# Mutating an antibody Fv against a DUF465 domain-containing protein

An arginine on a helix of the target, a DUF465 domain-containing protein from Pseudomonadota, stood out at the binding site, ringed by acidic, aromatic and aliphatic side chains of the starting antibody Fv. Every structure and binding outcome described here was computed, and none was measured.

Target sequence: MRDKIDTECFREYAKLRELRINHRDLDDLIDRLSHDPLVDQLRIRRLKKRRLILKDMITRLESDIIPDLDA

Starting Fv: VH: QVQLPESGPRLVKPSETLSLTCSVSGESINNVFDYWTWIRQHPGKGLEWIGNIDLSGDTDYSPSLKTRLTISIDTSKNQFYLRLNSATAADTAVYYCARWLDMDYIIYRGVDVEYVWGQGTTVTVSS VL: DIVMTQSPLSLPVTPGEPASISCRSSQSLRDSRGDYGLDWYLQKPGQSPQLLIYLASNRASGVPDRFSGSGSGTYFTLKISRVEAEDVGVYYCMQLLQEPHTFGQGTKVEIK

Predicted complex (target, then binder):
Amino acid sequence: MRDKIDTECFREYAKLRELRINHRDLDDLIDRLSHDPLVDQLRIRRLKKRRLILKDMITRLESDIIPDLDA
Amino acid sequence: QVQLPESGPRLVKPSETLSLTCSVSGESINNVFDYWTWIRQHPGKGLEWIGNIDLSGDTDYSPSLKTRLTISIDTSKNQFYLRLNSATAADTAVYYCARWLDMDYIIYRGVDVEYVWGQGTTVTVSS
Amino acid sequence: DIVMTQSPLSLPVTPGEPASISCRSSQSLRDSRGDYGLDWYLQKPGQSPQLLIYLASNRASGVPDRFSGSGSGTYFTLKISRVEAEDVGVYYCMQLLQEPHTFGQGTKVEIK
């Protein structure tokens, strides 16, 4: 039981790190594309939608595995 | 590692709906840069892109199929789907699902790129 | 739709020798950033396609360095510096500049 729980926590931390990297990359990509006048605004809107989903995923996972966050 | 088995009926009658499932294993459908893609290969012909869906549910469809085509995703089941209404003999093909990457992300990151394809499933549309 | 035309459609090869496949698009594949949305795939007998080259010239993960891509505008080339027996199959180019994404007809590479 205890080894199972420790393994799941390690996987959750690794996933959280991955999600945070993806969020940073997505923020930077949106910023760069927003300054490109040839980029279709539908594409930027779709990227912003993905960013909201990713932020929600991060928030949920933080609540599950980092109990000292100000909730 | 990551595998994308396709499943569904191998024989479809004309005018009926062609329905396929791609079951994703080895990873979760949770990456915002992935495009979950359907491609088909006609007998004696080349490859044809059908369409794709992203994590948010936004789709892109081949214009020639768009009026008959629905691609959907269910993250809780870790699956995505192809539905092609009003099947004809021209829809006979090997159908592949694939995980591709957003081209804007590839250009932005300059990362090593790996696309993953399923093994393909043959669908025959015949009386 | 962007039409992709490959040449040759059949390419008999001798192991150890170089091989070259060309792909021509009906319009420029250059995007607004100056990159070329062109991939190369290999479909070995009985297998699904596998990505070899993306953005015209970048090798995909795990692809041997004997494969190289080049080109610009409407004309692109895949080269195999020394063909090996495992390189047989059908090679496809595909454009990702605009939808629908379209493939070339394929080039069948086989040992002569």
């Amino acid at each position: 039981m205890r080894d199972k729980i420790d393994t799941e926590c390690f996987r959750e931390y690794a996933k959280l790190r991955e999600l945070r990297i993806n969020h940073r990359d997505l923020d930077d990509l949106i910023d760069r594309l927003s300054h490109d006048p040839l980029v279709d605004q539908l594409r930027i809107r779709r990227l912003k939608k993905r960013r909201l989903i990713l932020k929600d995923m991060i928030t949920r996972l933080e609540s599950d595995i980092i109990p000292d966050l100000d909730a | 590692q990551v595998q994308l088995p396709e499943s569904g009926p191998r024989l479809v009658k004309p005018s009926e709906t062609l329905s396929l499932t791609c079951s994703v294993s080895g990873e979760s459908i949770n990456n915002v840069f992935d495009y979950w893609t359907w491609i088909r290969q006609h007998p004696g012909k080349g490859l044809e892109w059908i369409g794709n869906i992203d994590l948010s549910g936004d789709t892109d469809y081949s214009p020639s199929l768009k009026t008959r085509l629905t691609i959907s995703i269910d993250t809780s089941k870790n699956q995505f789907y192809l539905r092609l209404n009003s099947a004809t003999a021209a829809d006979t093909a090997v159908y592949y699902c694939a995980r591709w990457l957003d081209m804007d992300y590839i250009i932005y990151r300059g990362v090593d790129v790996e696309y993953v394809w399923g093994q393909g499933t043959t669908v025959t549309v015949s009386s | 739709d962007i039409v992709m035309t490959q040449s040759p459609l059949s390419l008999p090869v001798t192991p150890g020798e170089p091989a070259s496949i060309s792909c021509r698009s009906s319009q420029s594949l250059r995007d607004s950033r100056g990159d070329y949305g062109l991939d190369w795939y290999l479909q070995k007998p009985g297998q699904s396609p596998q990505l070899l080259i993306y953005l015209a010239s970048n090798r995909a993960s795990g692809v041997p360095d004997r494969f190289s891509g080049s080109g610009s505008g409407t004309y692109f080339t895949l080269k195999i510096s020394r063909v090996e027996a495992e390189d047989v199959g059908v090679y496809y180019c595909m454009q990702l500049l605009q939808e629908p994404h379209t493939f070339g007809q394929g080039t069948k590479v086989e040992i002569k």

Numbering is sequential along each chain. Antibody residues are labelled heavy-chain or light-chain, and all others belong to the target. That arginine, Arg50, lay in a basic patch with Arg43, Arg46 and Lys49, while Asp25 and Asp28 offered negative charge elsewhere in the site. Each trial was built on, and compared with, the best design so far.

## 1. Heavy-chain Tyr105→Trp

Heavy-chain Tyr105, in CDR-H3, rested against target Asp25. Predicted binding after its replacement by tryptophan was stronger, and the mutation was kept. The new ring also reached Asn22 and Leu26, and heavy-chain Arg109 gained a hydrogen bond to Asn22. A better local fit, rather than bulk as such, may have been responsible.

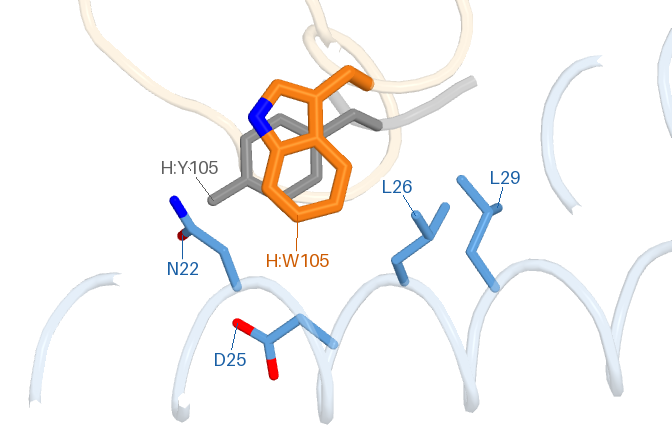
Heavy-chain Tyr105→Trp beside Asn22, Asp25, Leu26 and Leu29, with the old side chain gray, the new one orange and target residues blue. Here and below, any dashes link polar atoms that lie close in one sampled model; the text follows the consensus of the predictions, so the two can differ.

## 2. Heavy-chain Trp105→Ile/Val113→Ser

Heavy-chain Trp105 covered Asn22, Asp25 and Leu26, whereas heavy-chain Val113, also in CDR-H3, had no lasting target contact. Modelled affinity increased, and both mutations were carried forward. The isoleucine only grazed Asp25 and Leu29, and the serine stayed clear of the target. New contacts elsewhere, including a hydrogen bond from heavy-chain Asn30 to Lys15, suggested a favorable resettling, but neither mutation could be credited alone.

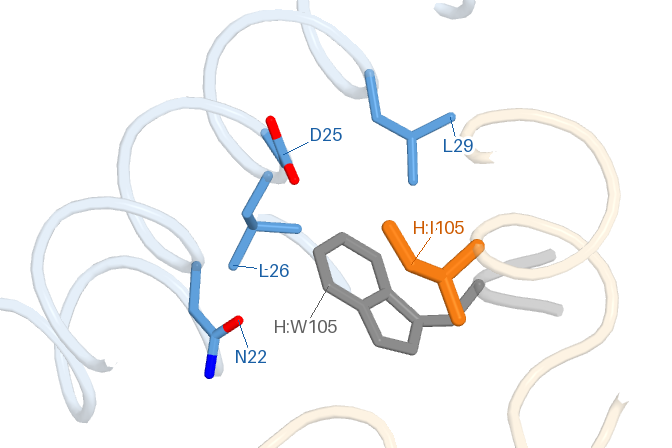
Heavy-chain Trp105→Ile beside target Asn22, Asp25, Leu26 and Leu29.

## 3. Heavy-chain Asp60→Glu/Arg109→Leu

Heavy-chain Asp60, in CDR-H2, formed a salt bridge with Arg46. Heavy-chain Arg109, in CDR-H3, formed one with Asp25 and hydrogen-bonded to Asn22. The computed verdict was much worse binding, and the pair was discarded. Both replacements merely brushed their former salt-bridge partners. Leucine cannot pair with a carboxylate, and glutamate may have been too long to align with Arg46, so either could have contributed.

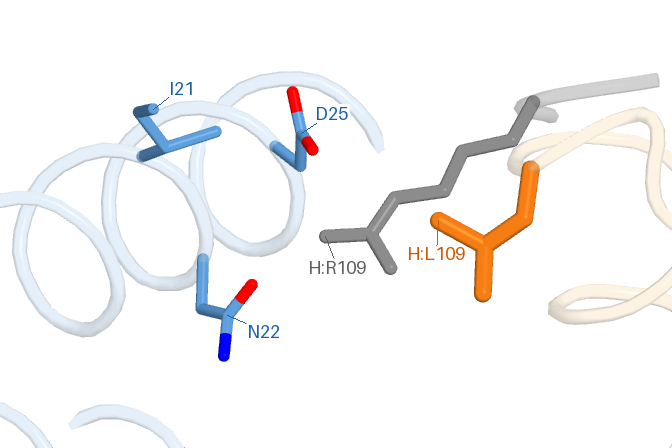
Heavy-chain Arg109→Leu beside target Ile21, Asn22 and Asp25.

## 4. Heavy-chain Asp58→Gln/Tyr108→Phe

Heavy-chain Asp58, in CDR-H2, was salt-bridged to Lys49. Heavy-chain Tyr108, in CDR-H3, lay across Asp25, Asp28, Leu29 and Arg32, hydrogen-bonding to Asp28. Binding was predicted to be far weaker, and neither mutation was kept. Phenylalanine preserved the packing without the hydrogen bond, while glutamine leaned on Arg46 and lost the salt bridge. Removing a negative charge from beside the basic patch was a plausible cause, though it was not tested alone.

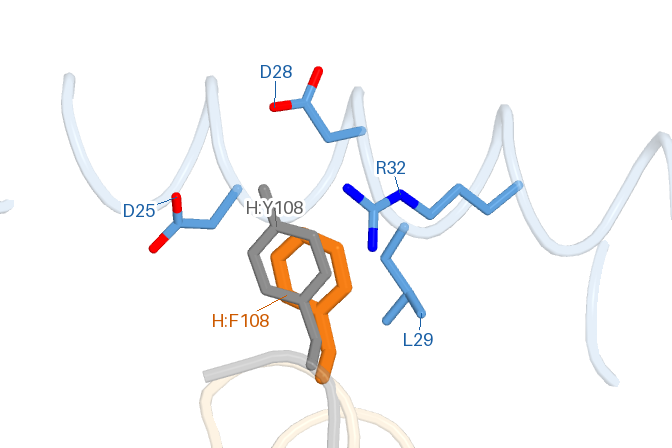
Heavy-chain Tyr108→Phe beside target Asp25, Asp28, Leu29 and Arg32.

## 5. Heavy-chain Asn30→Asp/Ser56→Ala

Heavy-chain Asn30, in CDR-H1, hydrogen-bonded to Lys15, and heavy-chain Ser56, in CDR-H2, sat against Lys49. Expected affinity increased, making this the best design so far. The aspartate formed a salt bridge with Lys15 and contacted Met57, the alanine stayed against Lys49, and heavy-chain Leu55 settled onto Ile53. The new charge pair offered a reasonable explanation, but the alanine may have shared in the gain.

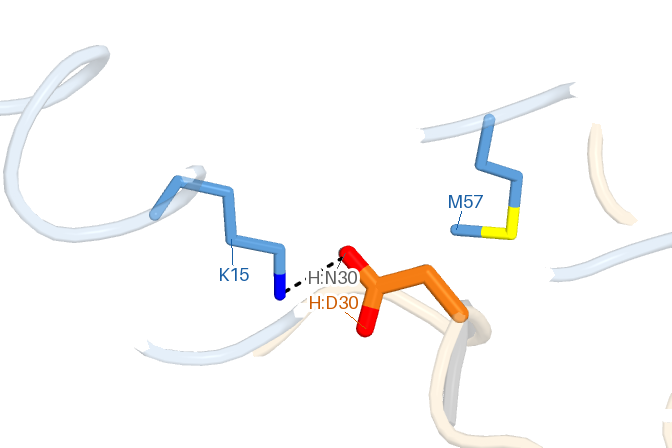
Heavy-chain Asn30→Asp beside target Lys15 and Met57.

## 6. Heavy-chain Leu55→Val/light-chain Glu99→Thr

Heavy-chain Leu55, in CDR-H2, packed against Ile53, while light-chain Glu99, in CDR-L3, made no persistent contact. Predicted binding held steady, and the pair was not adopted. The shorter valine scarcely reached Ile53 and the threonine remained unengaged, suggesting that this hydrophobic contact contributed little.

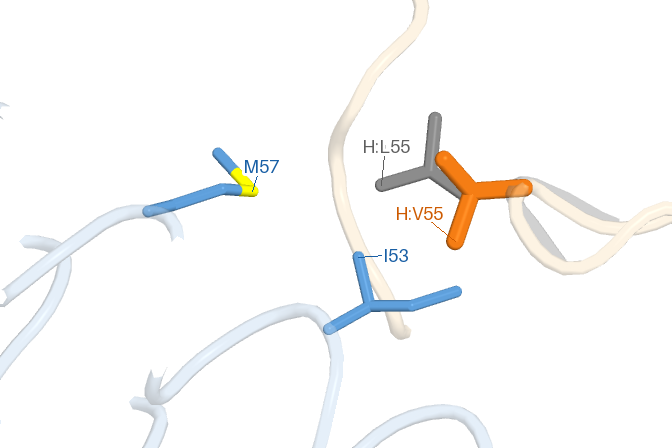
Heavy-chain Leu55→Val beside target Ile53 and Met57.

## 7. Heavy-chain Gly57→Glu

Heavy-chain Gly57, in CDR-H2, had no regular contact with the target. Computed binding was about the same with glutamate, so glycine stayed. The new carboxylate found no partner, which suggested that adding negative charge to this loop was not enough in itself.

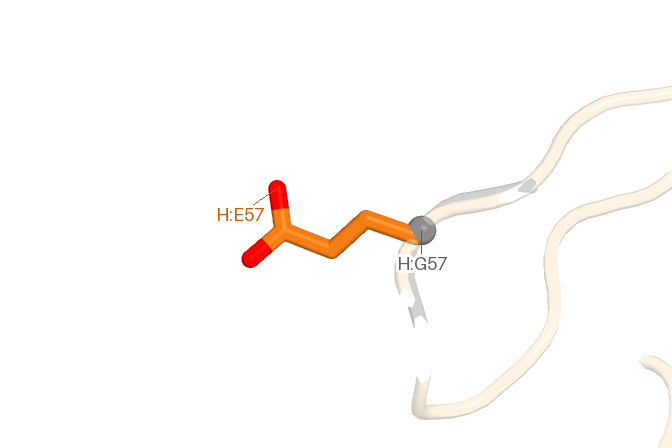
Heavy-chain Gly57→Glu, with no target residue close enough to draw.

## 8. Heavy-chain Asp102→Thr/Arg109→Pro

Within CDR-H3, heavy-chain Asp102 paired with Arg50, and heavy-chain Arg109 held Asp25 and Asn22. Modelled affinity decreased sharply, and both mutations were dropped. The threonine made no stable contact, the proline only skimmed Arg32, and heavy-chain Tyr108 lost its hold on Asp25 and Asp28. Proline may have distorted the loop, compounding the loss of charge pairing. As in trial 3, a large predicted loss accompanied removal of this arginine, again alongside another mutation.

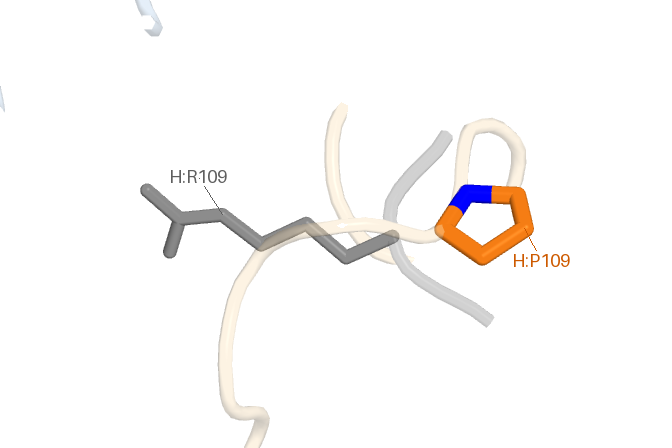
Heavy-chain Arg109→Pro, with the old binder laid onto the new pose and no target residue close enough to draw.

## 9. Light-chain Ser32→Arg

Light-chain Ser32, in CDR-L1, hydrogen-bonded to Asp36 and touched Leu38 in a target loop. The predicted verdict was essentially no change, and serine was retained. Arginine formed a salt bridge with Asp36 and packed against Leu38 and Val39. These contacts perhaps only repaid the cost of desolvating and ordering a long, charged side chain.

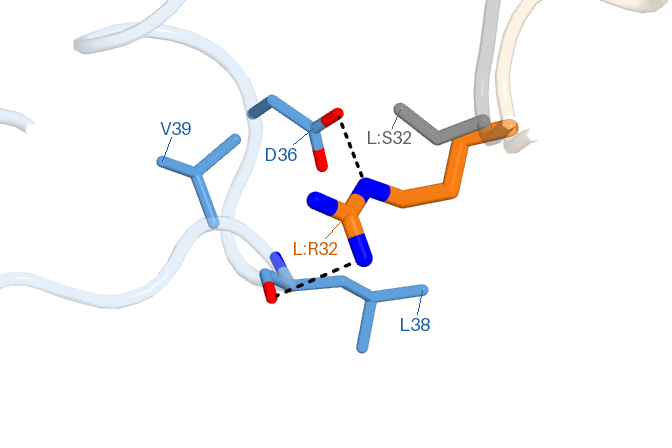
Light-chain Ser32→Arg beside target Asp36, Leu38 and Val39.

## 10. Heavy-chain Ile105→Asn

Heavy-chain Ile105 lightly touched Asp25 and Leu29. Predicted binding with asparagine was weaker, so isoleucine remained. Asparagine kept only a faint contact with Leu29, and heavy-chain Asp102 switched from Arg50 to Arg43. The isoleucine may have mattered more for the shape of CDR-H3 than for direct contact.

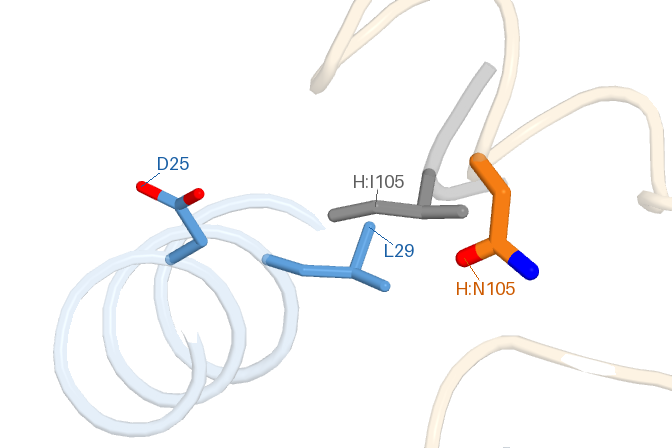
Heavy-chain Ile105→Asn beside target Asp25 and Leu29.

## 11. Light-chain Asp31→Asn

Light-chain Asp31, in CDR-L1, made only glancing contact with Arg43. Computed affinity was maintained, and the mutation was set aside. Asparagine had no consistent contact, so this charge was probably peripheral. Heavy-chain Asp102 also lost its salt bridge to Arg50, at no evident net cost.

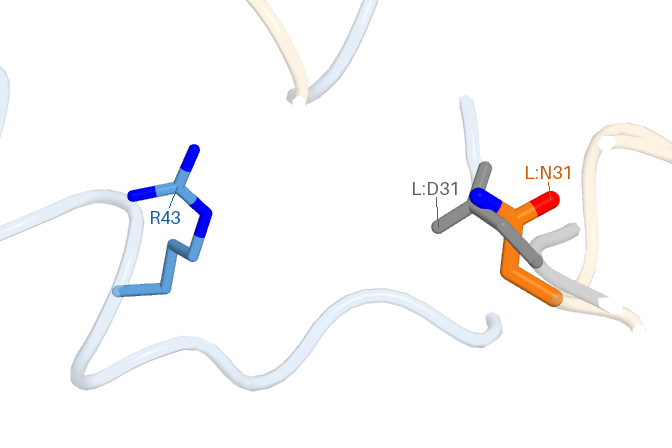
Light-chain Asp31→Asn beside target Arg43.

## 12. Heavy-chain Asn31→Asp

Heavy-chain Asn31, in CDR-H1, just reached Asn22. Predicted binding stayed level, and asparagine was kept. The aspartate lay near the like-charged Glu18 and gained no salt bridge. Any repulsion was apparently mild.

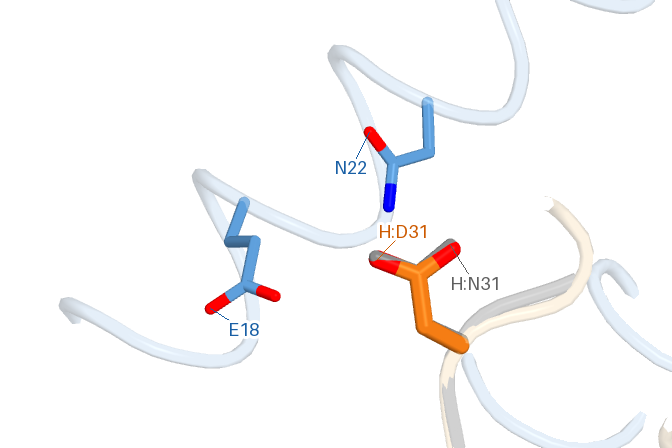
Heavy-chain Asn31→Asp beside target Glu18 and Asn22.

## 13. Heavy-chain Tyr108→Leu/light-chain Asp31→Asn

Heavy-chain Tyr108 spanned Asp25, Asp28, Leu29 and Arg32 and hydrogen-bonded to Asp28, while light-chain Asp31 grazed Arg43. Modelled binding was about the same, and the pair was not carried forward. Leucine packed only against Asp25, and the asparagine again found no partner. The tyrosine's ring and hydroxyl thus seemed dispensable, pointing to heavy-chain Asp58→Gln as the likelier cause of the loss in trial 4.

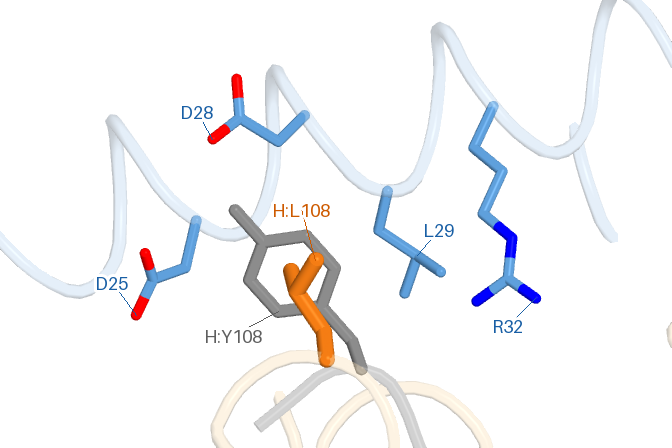
Heavy-chain Tyr108→Leu beside target Asp25, Asp28, Leu29 and Arg32.

## 14. Heavy-chain Thr59→Ser

Heavy-chain Thr59, in CDR-H2, made a backbone hydrogen bond to Arg46. Expected affinity was maintained, and threonine stayed. Serine preserved the bond, presumably because it did not depend on the threonine's methyl group.

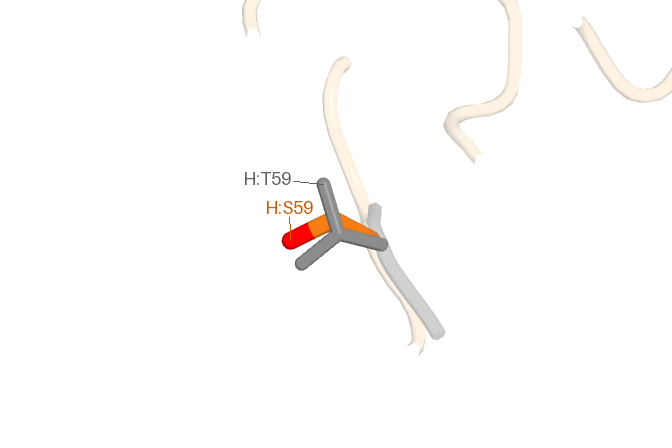
Heavy-chain Thr59→Ser, with no target residue close enough to draw.

## 15. Heavy-chain Ile105→Leu

Heavy-chain Ile105 sat at the fringe of Asp25 and Leu29. Predicted binding worsened with leucine, which was rejected. It retained only marginal contact with Leu29, and the contacts did not explain the loss. Since leucine matches isoleucine in size and hydrophobicity, branching next to the backbone may have been what suited the loop.

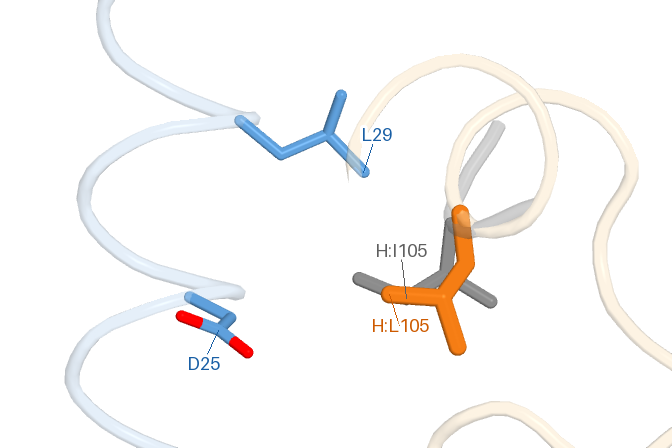
Heavy-chain Ile105→Leu beside target Asp25 and Leu29.

## The final design and what the target favors

The best design overall came from trial 5 and differed from the start by heavy-chain Asn30→Asp/Ser56→Ala/Tyr105→Ile/Val113→Ser. Its interface was modelled with confidence, and it was predicted to bind far more strongly than the starting Fv.

Final Fv: VH: QVQLPESGPRLVKPSETLSLTCSVSGESIDNVFDYWTWIRQHPGKGLEWIGNIDLAGDTDYSPSLKTRLTISIDTSKNQFYLRLNSATAADTAVYYCARWLDMDIIIYRGVDSEYVWGQGTTVTVSS VL: DIVMTQSPLSLPVTPGEPASISCRSSQSLRDSRGDYGLDWYLQKPGQSPQLLIYLASNRASGVPDRFSGSGSGTYFTLKISRVEAEDVGVYYCMQLLQEPHTFGQGTKVEIK

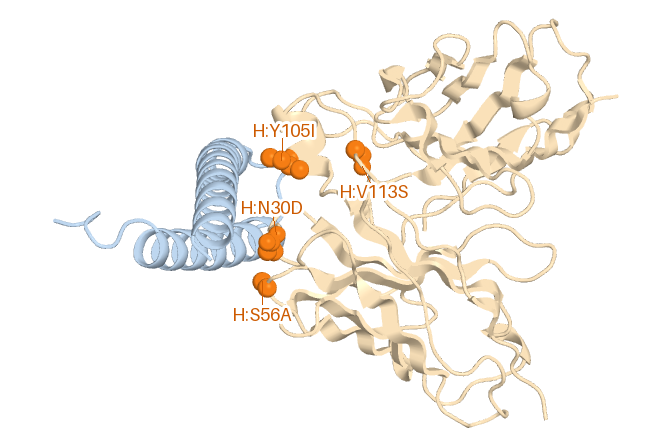
The final complex, with the target pale blue, the binder pale orange and side chains that differ from the start shown as orange spheres.

The predictions favored well-placed charge pairs. Heavy-chain aspartates at positions 30, 58, 60 and 104 met Lys15, Lys49, Arg46 and Arg43, respectively, while heavy-chain Arg109 engaged Asp25 and Asn22. Target Arg50 was held by heavy-chain Val32, Tyr35, Asp54 and Asp102, although the last pairing appeared expendable. Heavy-chain Phe33 supplied aromatic packing against Asn22 and Leu26. Support for individual charges remained indirect, resting on contacts and paired mutations.

At heavy-chain position 105, the predictions preferred isoleucine to leucine or asparagine, whereas heavy-chain positions 55 and 108 tolerated smaller aliphatic side chains. Extra charge without a partner, or against the target's Asp36 loop, brought no predicted benefit. The changes to avoid were those that broke the salt bridges of heavy-chain Asp58, Asp60 and Arg109, since each large predicted loss involved at least one of them.